# Designing a minibinder against ribonuclease H

The target is a bacterial ribonuclease H: MKKVIIYTDGACRGNGQENTIGAYGIVLMYGEHKKEIKKAFRDTTNNIMELSAVVEALSLLKEPCSIELYSDSAYVINAINQKWLDNWKKNNWKTASKSPVKNKELWEKLDELLKKHSVKFIKVKGHSDNEYNNRCDKLANEAMDEFNV

The starting minibinder is: MSEIERLAKKAAELADSGEFKEAARLVLSPENSKLYEEHAAKYPNSKAAQYLETFKQMPDYEQ

All structures here are computed models, so every effect on binding is a prediction and not a measurement.

## The binder's loops and fourth helix

What happens when the starting design takes N45M and Y51E? Predicted binding is weaker. The binder's Asn45 hydrogen-bonds to the backbone of target Gly14, whereas methionine rests against target Thr20. Glu51 loses the tyrosine's light touch on target Ala74, and binder Gln50 loses its hydrogen bonds to target Asn47 and Glu50. The lost polar contacts may explain the cost. The starting design remains the template, the best design so far, from which each candidate is made and against which it is judged.

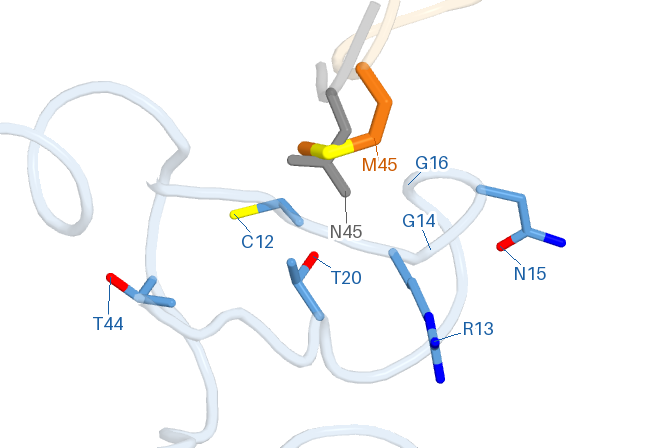
N45M near target Gly14, Asn15 and Thr20, with the old side chain gray, the new one orange and target residues blue. Only one of the repeated predictions is pictured each time, with dashes for its possible hydrogen bonds; the text follows the consensus of the predictions, so the two can differ.

How do M58Q and D60S fare in the loop after the fourth helix? They weaken predicted binding. Like methionine, Gln58 lies against target Trp84 and keeps a backbone hydrogen bond with target Ala96, but Ser60 only grazes Ala96, where aspartate sits snugly. A more polar neighbor for the tryptophan or looser packing at Ala96 could be responsible.

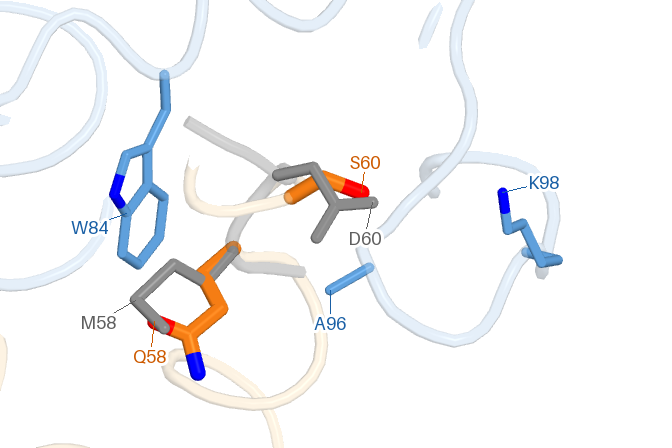
M58Q and D60S beside target Trp84, Ala96 and Lys98.

## Charged and polar contacts of the first and fourth helices

What do D16Y and E53K do together? Predicted binding is much weaker, and the candidate cannot be placed reliably on the target. In the template, binder Asp16 and Glu53 form salt bridges with target Lys123 and Lys102, respectively. Removing both acids and putting a positive charge near Lys102 plausibly spoils the match of charges.

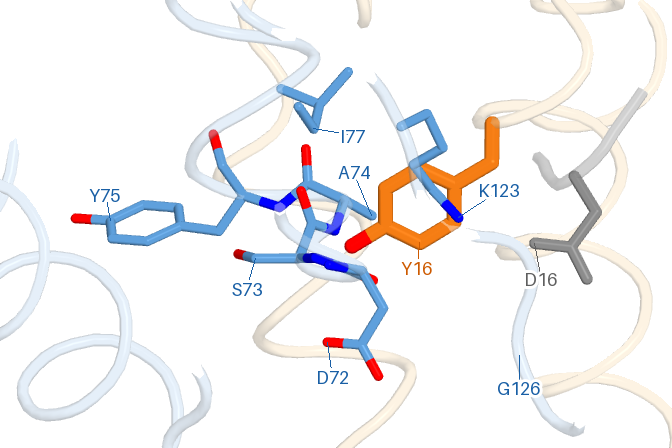
D16Y overlaid on the template's pose, near target Ala74, Ile77 and Lys123.

And if the changes are Q50R and P59T? The result is much weaker predicted binding, with no dependable bound arrangement. The template's Gln50 hydrogen-bonds to target Asn47 and Glu50, while its Pro59 nestles against target Trp84, Asn87 and Trp88. Arginine may crowd the first site, and threonine lacks the rigid ring that fits the second.

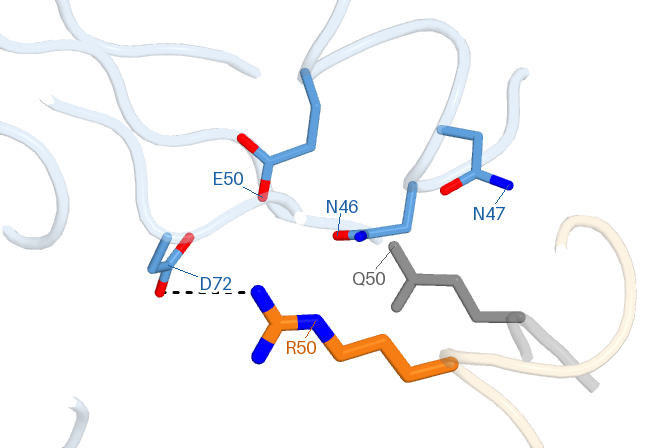
Q50R among target Asn46, Asn47, Glu50 and Asp72.

What comes of two tyrosines, E53Y and F55Y? Predicted binding weakens. Binder Tyr55 stays against target Trp84 and adds a hydrogen bond to target Asn78. However, Tyr53 gives up the salt bridge to target Lys102, and binder Gln50 loses its hydrogen bonds to target Asn47 and Glu50. A new bond has to be weighed against what shifts around it.

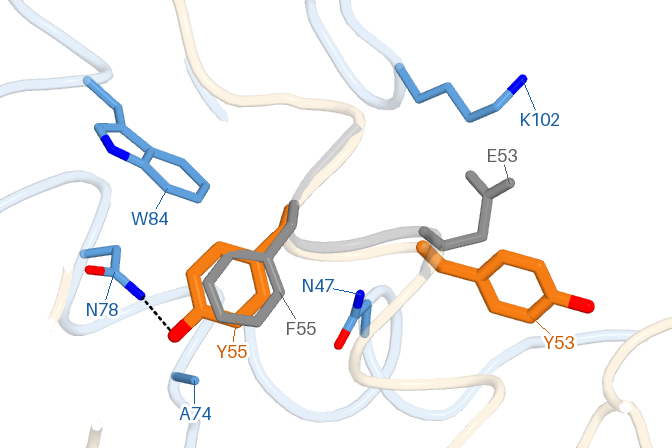
F55Y and E53Y with target Asn47, Asn78, Trp84 and Lys102.

Suppose E53K is paired with D16E, which preserves the charge at position 16? Predicted binding is much weaker, and the binder's placement is uncertain. Both candidates carrying Lys53 fare this way, which suggests repulsion from target Lys102. Still, the change is never tested alone, and the longer acid at binder position 16 may also fit poorly.

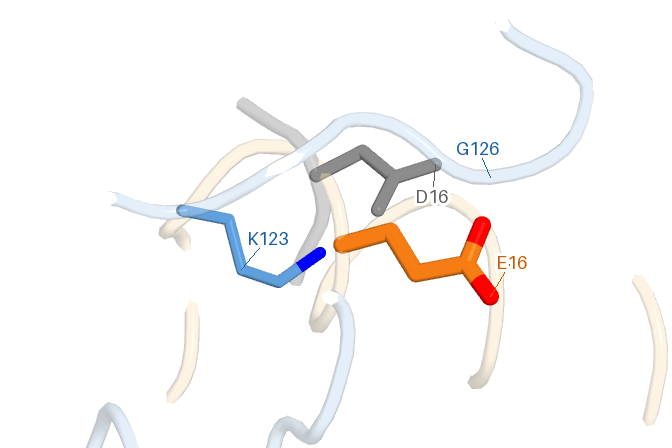
D16E overlaid on the template's pose, beside target Lys123 and Gly126.

What about A15E and K56Y? Predicted binding is stronger, and this candidate becomes the template. Binder Ala15 has no lasting contact, but glutamate reaches far enough to hydrogen-bond to target Asn78. Tyr56, like the lysine, only brushes target Thr95. The new bond is an appealing explanation, though much else moves: binder Pro44 and Asn45 gain contacts with target Gln17 and Asn15, while hydrogen bonds from binder Asn45, Gln50 and Thr54 to target Gly14, Glu50 and Asn47 disappear.

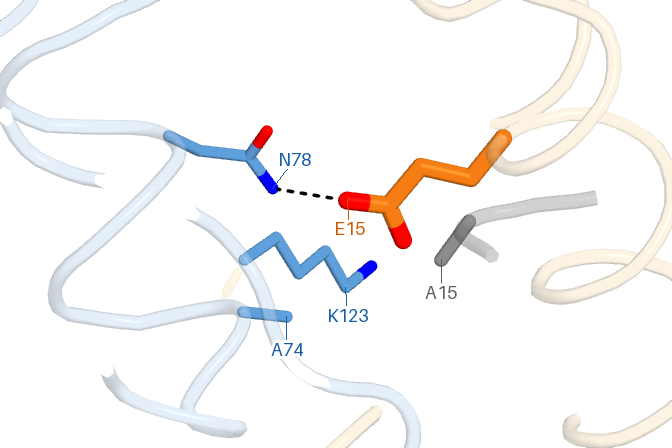
A15E with target Ala74, Asn78 and Lys123.

## The target's tryptophan patch and the edges of the site

How does this template respond to K47E and Q57I? Its predicted binding becomes much weaker, leaving no trustworthy model of the complex. In the template, binder Lys47 has no stable partner, while Gln57 lies along target Lys102 and hydrogen-bonds to its backbone. An isoleucine side chain cannot make that bond, though the charge reversal at position 47 may matter too.

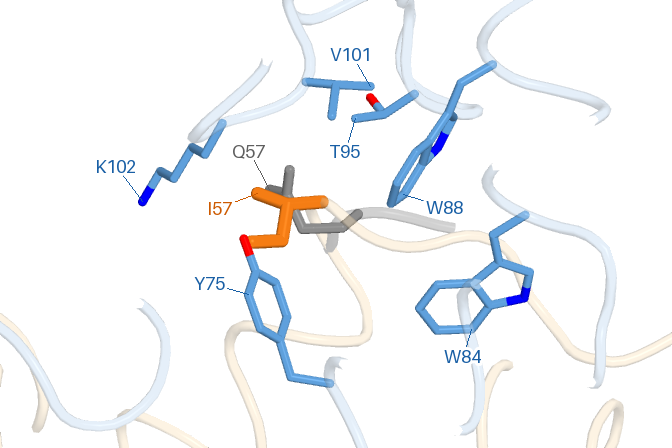
Q57I overlaid on the template's pose, among target Tyr75, Trp84, Trp88 and Lys102.

Do F20V and M58R make a difference? Predicted binding is about the same, so the template stays. Binder Val20 trades phenylalanine's faint contact with target Asn78 for packing against target Gln82. Arg58 preserves both the contact with target Trp84 and the backbone bond with target Ala96, perhaps because arginine's long stem can stand in for methionine.

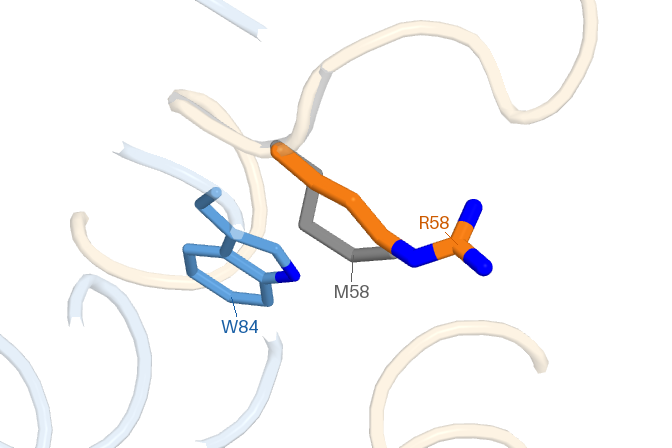
M58R beside target Trp84.

Where do F20D and P44R lead? To weaker predicted binding. Binder Asp20 gains a hydrogen bond to target Gln82, but Arg44 only skims target Gly16 and Thr45, where proline fits against Gly16 and Gln17. The neighboring binder residues Tyr43 and Asn45 also lose contacts with target Asn15, so proline may help hold this loop in shape.

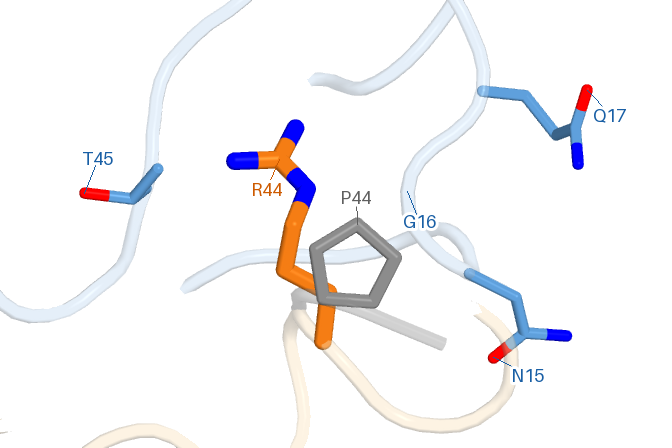
P44R near target Asn15, Gly16, Gln17 and Thr45.

What should we expect from F20S with Q57L? Predicted binding turns out much weaker. Binder Ser20 hardly reaches target Gln82. Leu57 settles against target Tyr75, Trp84 and Trp88, which looks attractive, but it loses glutamine's packing and hydrogen bond with target Lys102. Hydrophobic contact may be a poor substitute for that polar link, although the serine could share the blame.

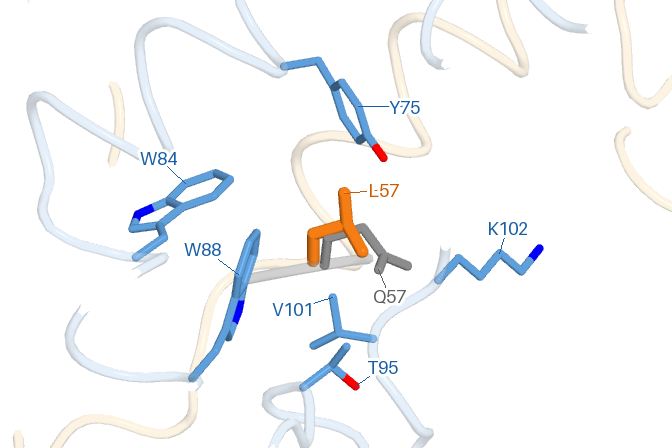
Q57L among target Tyr75, Trp84, Trp88 and Lys102.

How about K42R with Q57D? This candidate's predicted binding is weaker. Binder Arg42 keeps the lysine's glancing contact with target Asn15 and Gly16. Asp57 still bonds through its own backbone to target Trp88 but no longer engages target Lys102. Polarity alone seems insufficient here, since aspartate is shorter than glutamine and lacks its hydrogen-bond-donating amide.

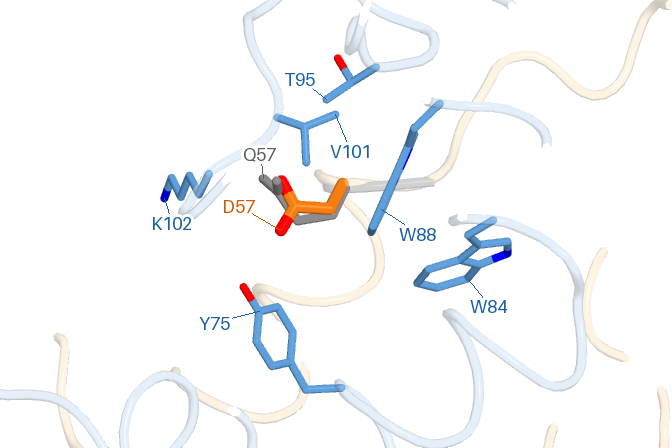
Q57D with target Trp88, Val101 and Lys102.

What follows from Q57F and P59A? Predicted binding is much weaker, and the modeling settles on no reliable placement. Judging from the template, phenylalanine would forfeit the hydrogen bond to the backbone of target Lys102, and alanine would offer target Trp84 and Trp88 less surface than proline does.

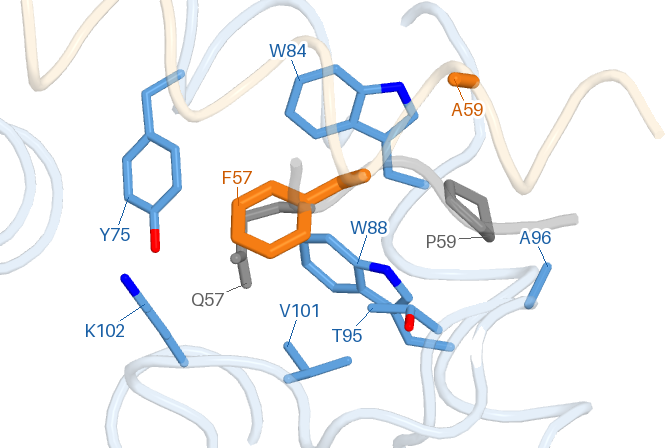
Q57F and P59A near target Trp84, Trp88, Ala96 and Lys102.

## Along the fourth helix and into the tail

What is the effect of A48I and T54S? They strengthen predicted binding, and both pass into the template. Neither alanine nor isoleucine at binder position 48 makes a persistent target contact. Ser54 stays against target Tyr75 but, in this model, loses threonine's contact with target Trp84. Elsewhere, binder Gln50 gains a hydrogen bond to target Thr45, and binder Pro44 leaves target Gln17. These contacts do not clearly explain the gain.

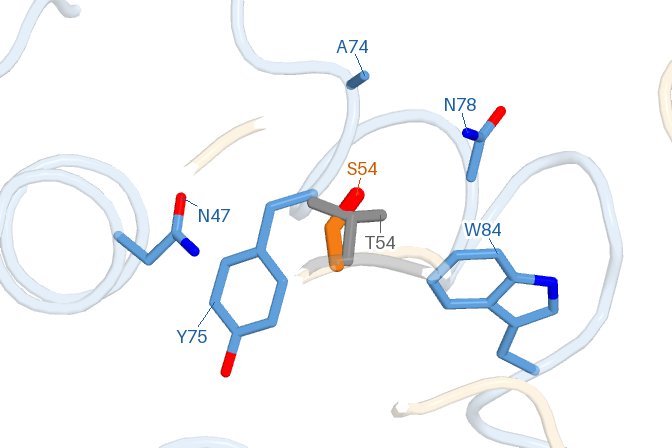
T54S among target Asn47, Ala74, Tyr75 and Trp84.

What if Q50G and E53A are introduced? Predicted binding is stronger, making this candidate the template. Binder Gln50 has a network of contacts with target Thr45, Asn46 and Asn47, of which glycine keeps only the bond from its backbone to Asn47. Ala53 abandons the salt bridge to target Lys102. In return, binder Asn45 gains hydrogen bonds to target Thr20 and Asn46, and binder Lys47 forms a salt bridge with target Asp9. Smaller side chains may let the helix settle so that its other residues find partners.

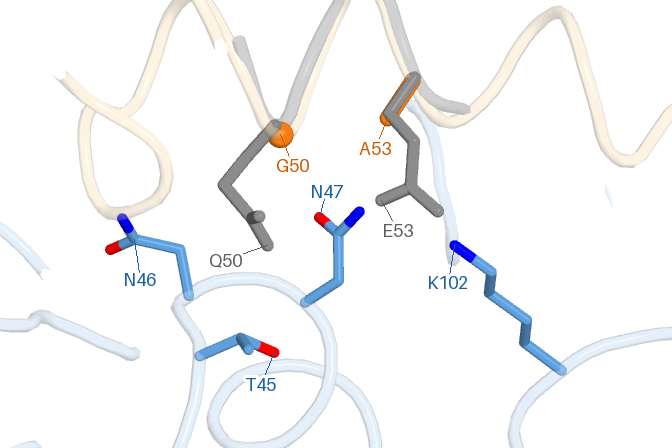
Q50G and E53A with target Thr45, Asn46, Asn47 and Lys102.

How do Y51D and D60E play out? Predicted binding is much weaker, and the template is kept. Binder Tyr51 presses against target Ala74, which aspartate scarcely reaches. Glu60 loses Asp60's packing against target Ala96 and the bond from its backbone to target Asn91. Gains elsewhere, including a salt bridge from binder Glu15 to target Lys123, apparently do not compensate.

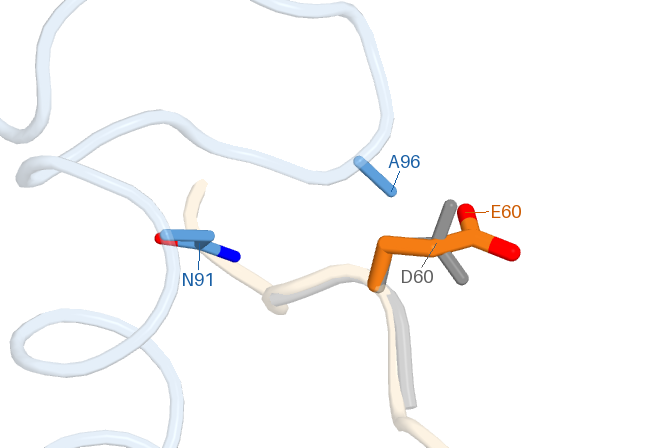
D60E beside target Asn91 and Ala96.

## The whole interface

The best design carries A15E, A48I, Q50G, E53A, T54S and K56Y. Its predicted binding is much stronger than that of the starting design, and its interface is modeled with confidence.

Its sequence is: MSEIERLAKKAAELEDSGEFKEAARLVLSPENSKLYEEHAAKYPNSKIAGYLASFYQMPDYEQ

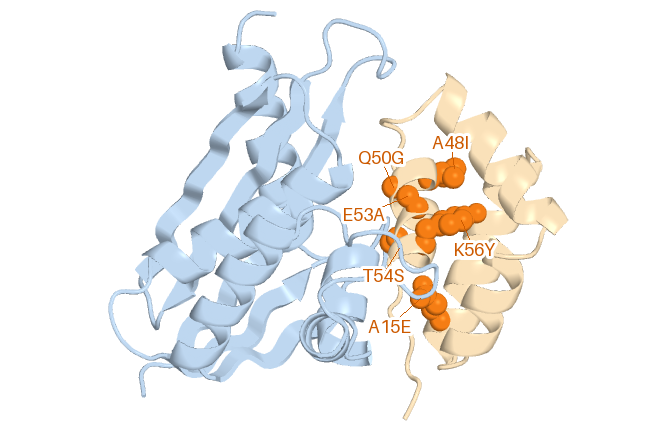
The final complex, with the target pale blue, the binder pale orange and side chains that differ from the start as orange spheres.

So what does this target want from a binder? Because the changes come in pairs, preferences at single positions are inferences. Around target Trp84 and Trp88, the predictions favor glutamine at binder position 57, reaching the backbone of target Lys102, and proline at 59, lying against the rings. Position 58 accepts methionine or arginine. Binder Asp60 holds to target Asn91 and Ala96, and binder Tyr61, never varied, hydrogen-bonds to target Gln82 and Trp84.

The predictions also favor acids on the first helix, with Glu15 bonding to target Asn78 and Asp16 pairing with target Lys123 and Lys125. A positive side chain suits binder position 47, where lysine in the final model meets target Asp9, Glu50 and Asp72. Along the fourth helix, the preference is for small residues at 50, 53 and 54 and for Tyr51 against target Ala74, while binder Pro44 and Asn45 fit the target loop around Gly16.

The predictions disfavor candidates with lysine at binder position 53, arginine at 44 or 50, an acid at 51, or any of the tested replacements for Gln57, Pro59 and Asp60. At position 57 especially, they favor a well-placed amide over a hydrophobic side chain, even with the target's aromatic rings close by.